# Fitting a minibinder to a Roadblock/LAMTOR2 domain

The target is a Roadblock/LAMTOR2 domain-containing protein from Chlorobiales. Its binding site is a strand lying beside a largely hydrophobic helix face.

Target sequence: MRNFSEVISLFRGLPSVEGVLLIDSDGLTLVSSFSDKDAHIALSPTFHLLLDGMFKTLETIGESANQVCIVQDARVIFAIPVYDLILVVYSQKQYLAELQAKLHDTAAILQAIAKPNFQTT

Starting 64-residue minibinder: RFIKGKLRVFLDKETKKYVIVPQAYDENGELLAEIQVISSNKSNPKKVAKALEFLKKLVEEIKQ

Modelled complex:
Amino acid sequence: MRNFSEVISLFRGLPSVEGVLLIDSDGLTLVSSFSDKDAHIALSPTFHLLLDGMFKTLETIGESANQVCIVQDARVIFAIPVYDLILVVYSQKQYLAELQAKLHDTAAILQAIAKPNFQTT
Amino acid sequence: RFIKGKLRVFLDKETKKYVIVPQAYDENGELLAEIQVISSNKSNPKKVAKALEFLKKLVEEIKQ
């Protein structure tokens, strides 16, 4: 299944979106909209591990995170857990309501992609 | 450098679950980061402390 790369195309209609990442449970990037030269805009591997550890720790105590929002000087970063994956979206500080709706829709699509790849036993 | 922590808690009328939102602000009162936590109960000091710990780590990683 190659549908994870589809996640980037879901944001093409939103010019405020500066980058899209999909991160696995080990902090590795599965999908990136950034070119190699722009990869420095993405948060560090240490930050991805912090996000994964945070989401897992909250689940251990019976909580779930809906999203994390990080405000930088030039952009806003949203991180949304979808199963063991993390969707990370970099956006201009404008048009956030429209982005929130797209985040919700994209999370649902990622859930559908992850589910069809599991064998029923 | 200056980080002021706030904690917001509200009941989401549509989901009937509590939303716990630790927030970090700078000295000018502008938001630096937040975490939205969905919970079946109003708040728990252990959970609040853990969420604030993570928020602090996130802000420190970003400001490097």
């Amino acid at each position: 299944m190659r549908n994870f790369s589809e996640v980037i195309s879901l944001f093409r209609g939103l010019p405020s979106v500066e980058g899209v990442l999909l991160i696995d449970s080990d902090g590795l990037t599965l999908v990136s909209s950034f070119s190699d030269k722009d990869a420095h805009i993405a948060l560090s591997p240490t930050f991805h591990l912090l996000l994964d550890g945070m989401f897992k720790t909250l689940e251990t105590i019976g909580e779930s995170a809906n999203q994390v929002c990080i405000v930088q000087d030039a952009r806003v970063i949203f991180a949304i857990p979808v199963y063991d994956l993390i969707l990370v979206v970099y956006s201009q500080k404008q048009y956030l309501a429209e982005l929130q709706a797209k985040l919700h829709d994209t999370a649902a699509i990622l859930q559908a992609i992850a589910k069809p790849n599991f064998q029923t036993t | 450098r200056f980080i002021k922590g706030k904690l917001r808690v509200f009941l989401d009328k549509e989901t009937k679950k509590y939303v716990i939102v630790p927030q970090a602000y700078d000295e000018n009162g502008e938001l630096l980061a937040e975490i939205q936590v969905i919970s079946s109960n109003k708040s728990n000091p252990k959970k609040v402390a853990k969420a604030l710990e993570f928020l602090k780590k996130l802000v420190e990683e970003i400001k490097q």

The binder's third strand pairs with the target backbone from S64 to V71, while its helix lies against target F47, L50, M54, T57 and I61. All structures and outcomes here come from computational prediction, not experiment. Each mutant is built on, and compared with, the best design so far, called the reference. Every change is in the binder.

## V37I, S39A and I62V

These changes are predicted to strengthen binding. Strand residue 37 still rests on target E63, and helix residue 62 on target F47 and I70, while A39 gives up serine's hydrogen bond to E63. The contacts don't explain the gain. All three carry forward.

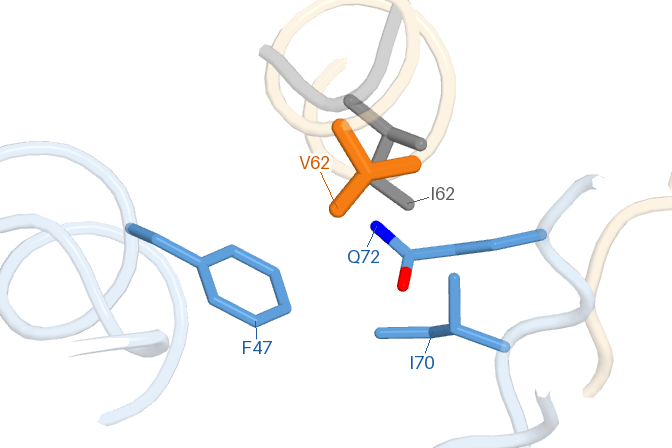
I62V near target F47, I70 and Q72, with the old side chain gray, the new one orange and target residues blue. In every panel, a dashed line is a polar contact in that particular model; the description keeps to bonds found in a majority of the models.

## L31G, K50R and E61K

This mutant's engagement with the target likely fades sharply, and no reliable pose emerges. Glycine removes the loop side chain that touched target V71. E61K reverses the charge of a helix residue that hydrogen-bonded to target S44, and K50R alters a contact with target T57. Any could be responsible.

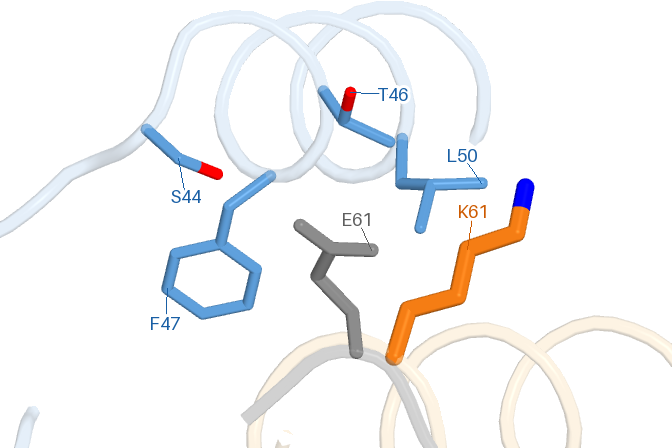
E61K overlaid on the reference pose, near target S44, T46, F47 and L50.

## L32I, F54L and L58K

In silico, this looks like a major downgrade, with no convincing placement. Binder L58 sat among target F47, L50, L51 and M54, a greasy patch that probably suits a charged lysine poorly. The other changes affect strand pairing and helix packing positions, so blame is uncertain.

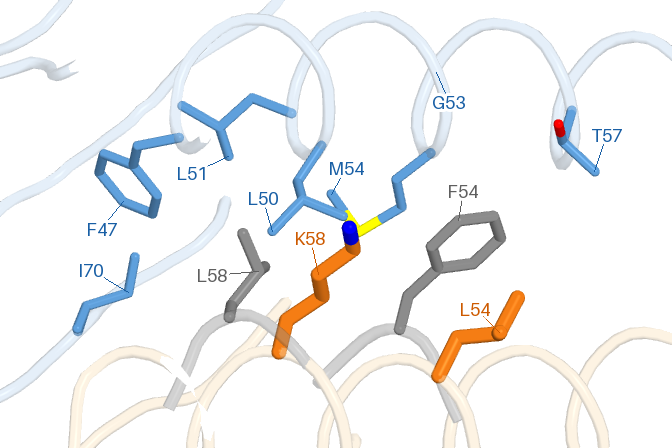
L58K and F54L overlaid on the reference pose, near target F47, L50, M54 and T57.

## I38D and S40K

The result is a far looser predicted binder than the reference. D38 trades packing on target N66 for a hydrogen bond, and K40 bonds to the backbone of target G62. However, the binder helix loses contacts with target F47, L50 and T57, which may outweigh the new bonds.

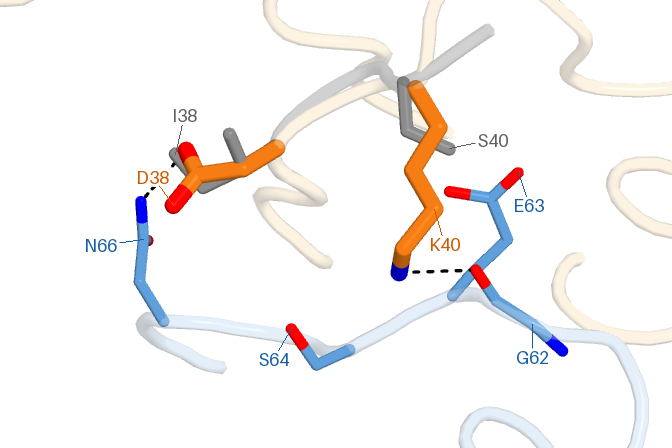
I38D and S40K near target G62, E63, S64 and N66.

## N44Q and K47I

This mutant is expected to bind about as before. I47 keeps the packing on target I61 and E63 but loses lysine's hydrogen bond to the I61 backbone. Loop residue Q44 adds a bond to target E63, perhaps compensating. The reference stays.

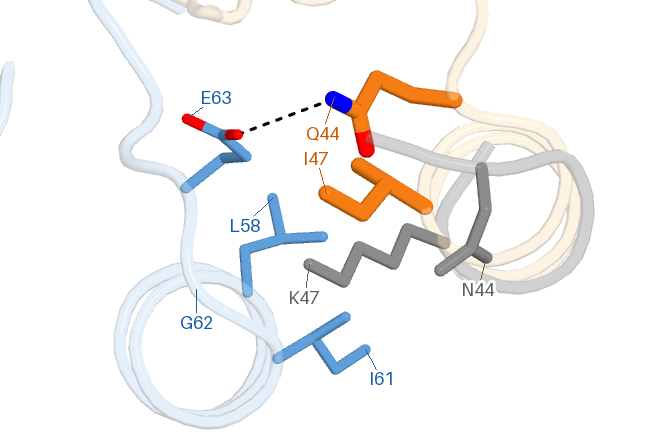
K47I and N44Q near target L58, I61, G62 and E63.

## E34R, I38W and E61R

If the binder takes on these changes, its engagement will likely be badly impaired. The model cannot place it confidently. Two charges are reversed, one opposite target C69 and one beside target F47, and a bulky tryptophan replaces the isoleucine against target N66. Their effects can't be separated.

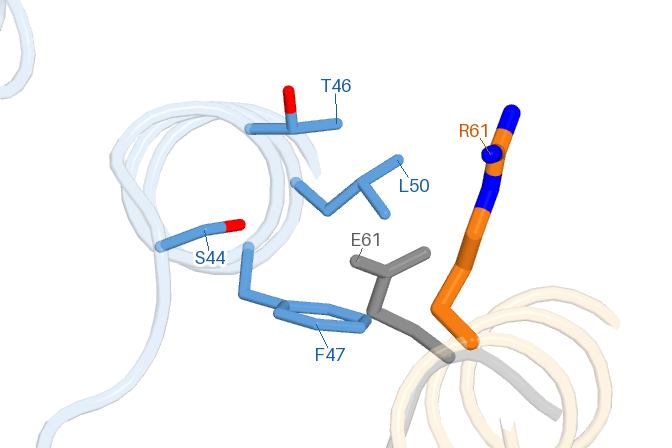
E61R near target S44, T46, F47 and L50.

## Q36V, S40A and F54Y

The predicted effect is much weaker binding, without a dependable pose. Binder Q36 lay against target Q67, and valine is shorter and nonpolar. Tyrosine adds a hydroxyl where F54 met target M54 and T57, while binder S40 only grazed the target.

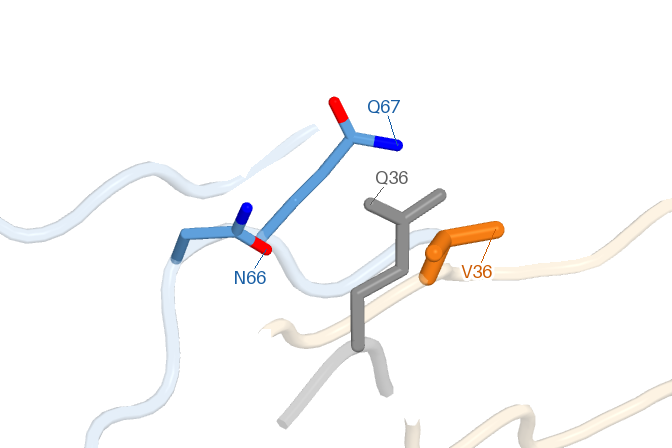
Q36V overlaid on the reference pose, near target N66 and Q67.

## K6G, Q36I and E61F

Engagement likely drops steeply, and the pose is unresolved. Isoleucine puts a branched hydrocarbon beside polar target N66 and Q67, and phenylalanine removes the glutamate's bond to target S44. Binder K6 had no steady contact, but glycine could loosen the binder's first strand.

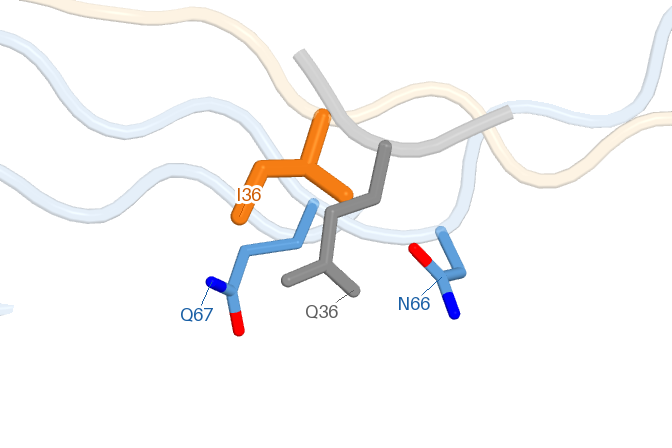
Q36I overlaid on the reference pose, near target N66 and Q67.

## R1S and E61F

This pair looks like an upgrade in the model, and both changes join the reference. F61 gives up the bond to target S44 and packs on target F47 and I70, plausible partners for an aromatic ring. Elsewhere, binder E30 gains a salt bridge to target K93.

Residue 1 makes no steady contact, so E61F is the likelier contributor, though it isn't tested alone. The previous mutant's trouble therefore probably involved K6G or Q36I.

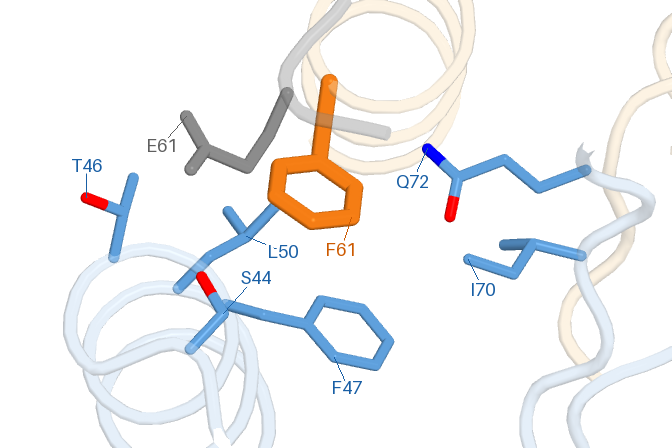
E61F near target S44, F47, L50 and I70.

## E34N and A39V

This mutant is modelled as a far looser binder, in a different pose. Residue 34 now pairs with target V71 instead of C69, and V39 packs on target A65. The strands seem to have slipped out of their earlier register.

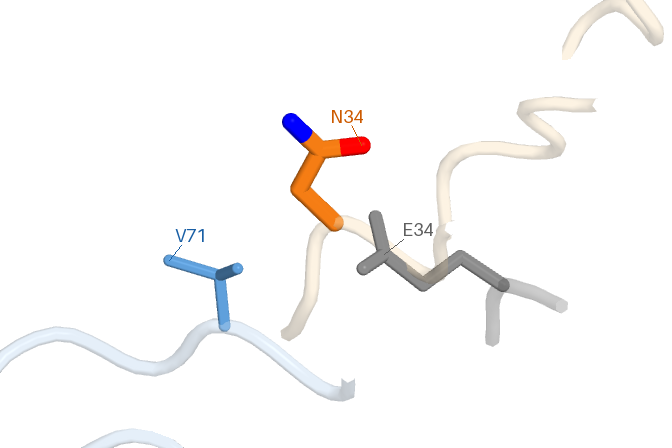
E34N near target V71, with the reference binder overlaid on the mutant's pose.

## E34L, Q36L and I38K

The binder is now predicted to bind less readily. All three strand positions keep their backbone bonds, but leucine cannot make glutamine's side-chain bond to target N66. The salt bridge to target K93 and binder F61's contact with target I70 also disappear. Strand pairing alone seems insufficient.

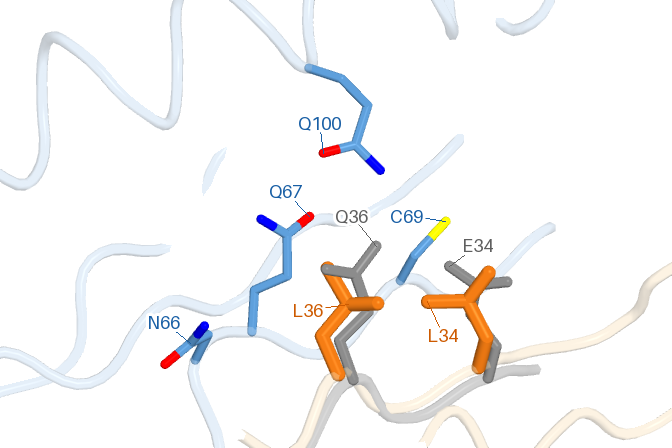
Q36L and E34L near target N66, Q67, C69 and Q100.

## E30N and L58T

With these changes, engagement will likely suffer greatly. Neutral N30 loses the salt bridge to target K93. Binder L58 packed on target L50, V68 and I70, whereas the smaller, more polar threonine only brushes the patch, probably leaving it underfilled.

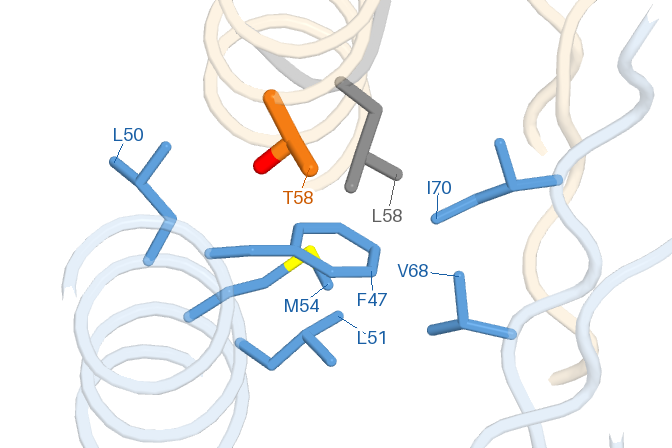
L58T near target F47, L50, M54, V68 and I70.

## L32F, I37V and V62M

These changes greatly weaken predicted binding. F32 keeps its backbone bond to target V71, and M62 adds target F47 to its contact with I70. But V37 only skims target E63 and its neighbors, and the bridge to target K93 goes. Lost strand packing may contribute.

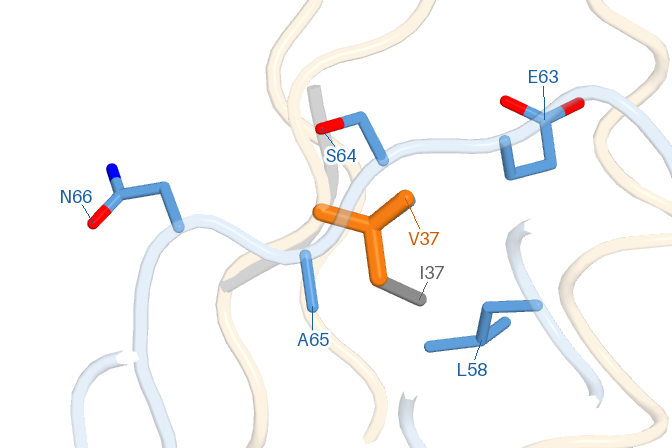
I37V near target L58, E63, S64, A65 and N66.

## L31A and I37M

This mutant's engagement likely falls a long way, with no trustworthy pose. Alanine shortens a side chain that only lightly touched target V71. Methionine replaces the branched, strand-favoring isoleucine against target E63, possibly making the strand less firm.

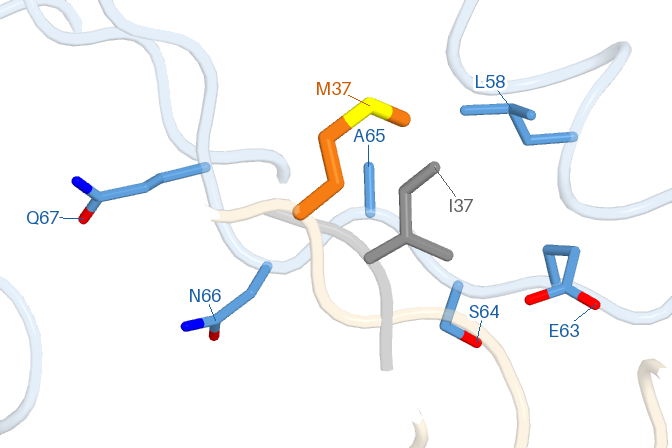
I37M overlaid on the reference pose, near target L58, E63 and A65.

## L31S, I37Y and V62I

The computed verdict is a large downgrade, again without a settled pose. Tyrosine may be too bulky beside target E63, and serine removes the hydrophobic side chain near target V71. V62I merely restores the starting residue against target I70.

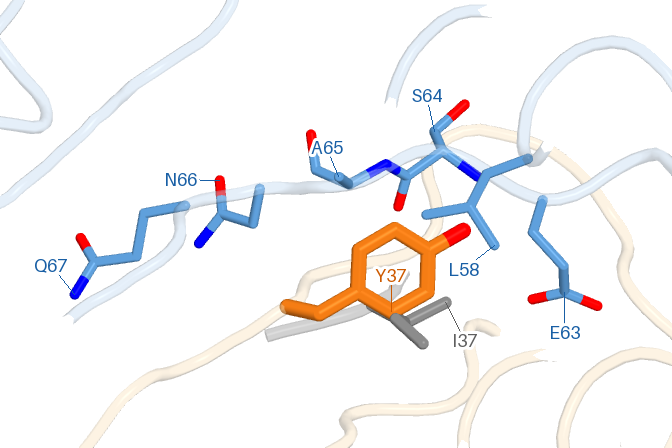
I37Y overlaid on the reference pose, near target L58, E63 and A65.

## L32F, A39L and F54A

The outcome is a much looser predicted binder, in a shifted pose. Residue 32 loses its backbone bond to target V71, and L39 only grazes target S64 through N66. A54 keeps none of phenylalanine's packing on target M54, T57 and L58, so both strand and helix lose contacts.

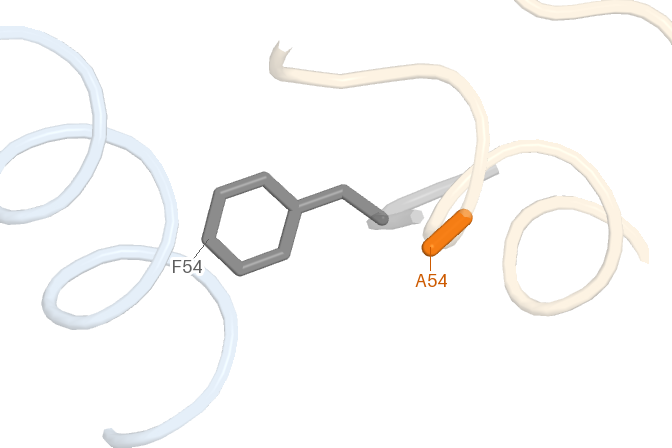
F54A with the reference binder overlaid on the mutant's pose, and no target residue close enough to draw.

## L32F, K47A and F54E

This mutant is expected to bind far less readily. F32 retains its strand pairing, but A47 loses the salt bridge to target E63. Of the ring's former partners, binder E54 touches only target M54. Nothing seems to replace the lost hydrophobic bulk.

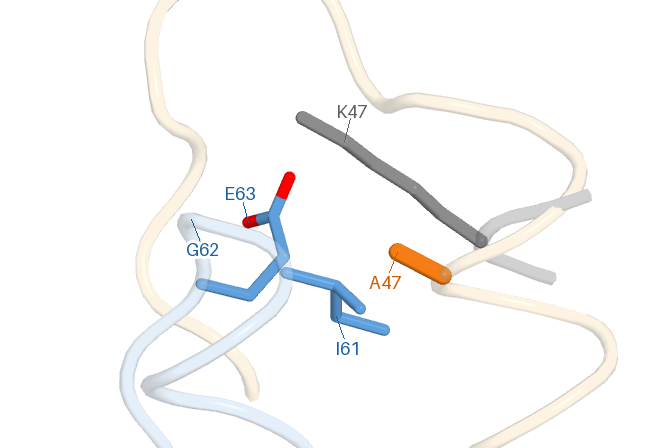
K47A near target I61, G62 and E63.

## K47I, A51L and F54D

If the binder takes on these changes, its engagement will likely be greatly enhanced, and all three are kept. I47 gives up the salt bridge to target E63 and packs on target T57 and I61. Binder A51 had no steady contact, but L51 reaches target M54 and L58. D54 touches only target M54.

Leucine plausibly takes over the packing that F54 supplied, which would explain why losing the ring is tolerable here. K47I also appeared in an earlier, roughly neutral mutant, but none of the three is isolated.

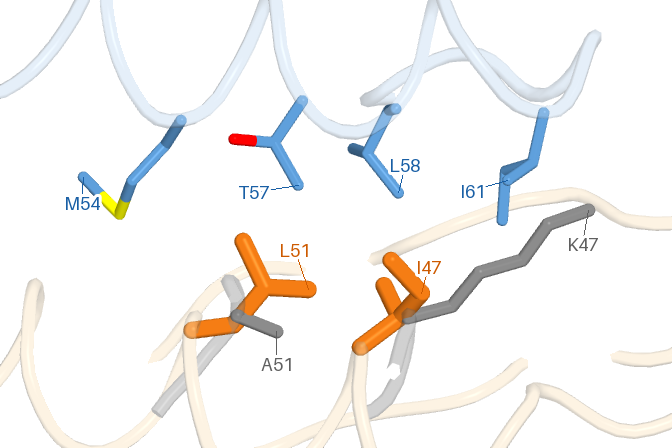
K47I and A51L near target M54, T57, L58 and I61, with the reference binder overlaid on the mutant's pose.

## The final design

That last mutant is the best overall, with a confidently modelled interface and far better predicted binding than the start. It carries R1S, V37I, S39A, K47I, A51L, F54D, E61F and I62V.

Final sequence: SFIKGKLRVFLDKETKKYVIVPQAYDENGELLAEIQIIASNKSNPKIVAKLLEDLKKLVEFVKQ

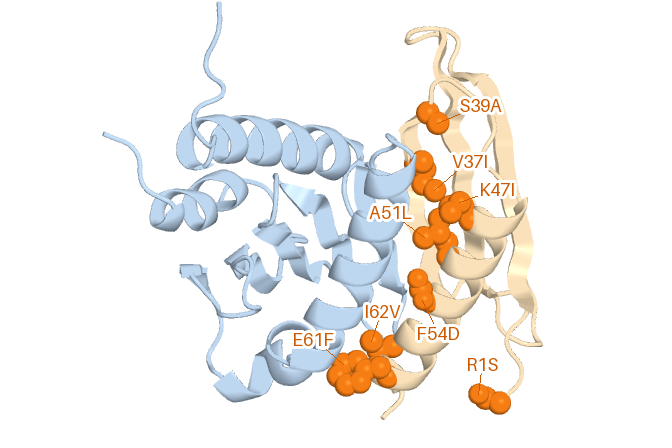
The final complex, with the target pale blue, the binder pale orange and changed side chains as orange spheres.

## What this target wants

The predictions favor a strand held in register, with binder residues 32, 34, 36 and 38 bonding to the target backbone. They favor glutamine at 36 for polar target N66, and isoleucines at 35 and 37 for target V68 and L58.

On the binder helix they favor hydrophobic side chains: I47 against target T57 and I61, L51 against target M54 and L58, and L58, F61 and V62 around target F47 and I70. The salt bridges to target E63 and K93 appear dispensable.

They disfavor polar residues at binder position 58, positive charge at 61, nonpolar replacements at 36, shrinking L31, and removing F54 without adding packing nearby. Because every mutant combines changes, these single-position lessons remain inferences.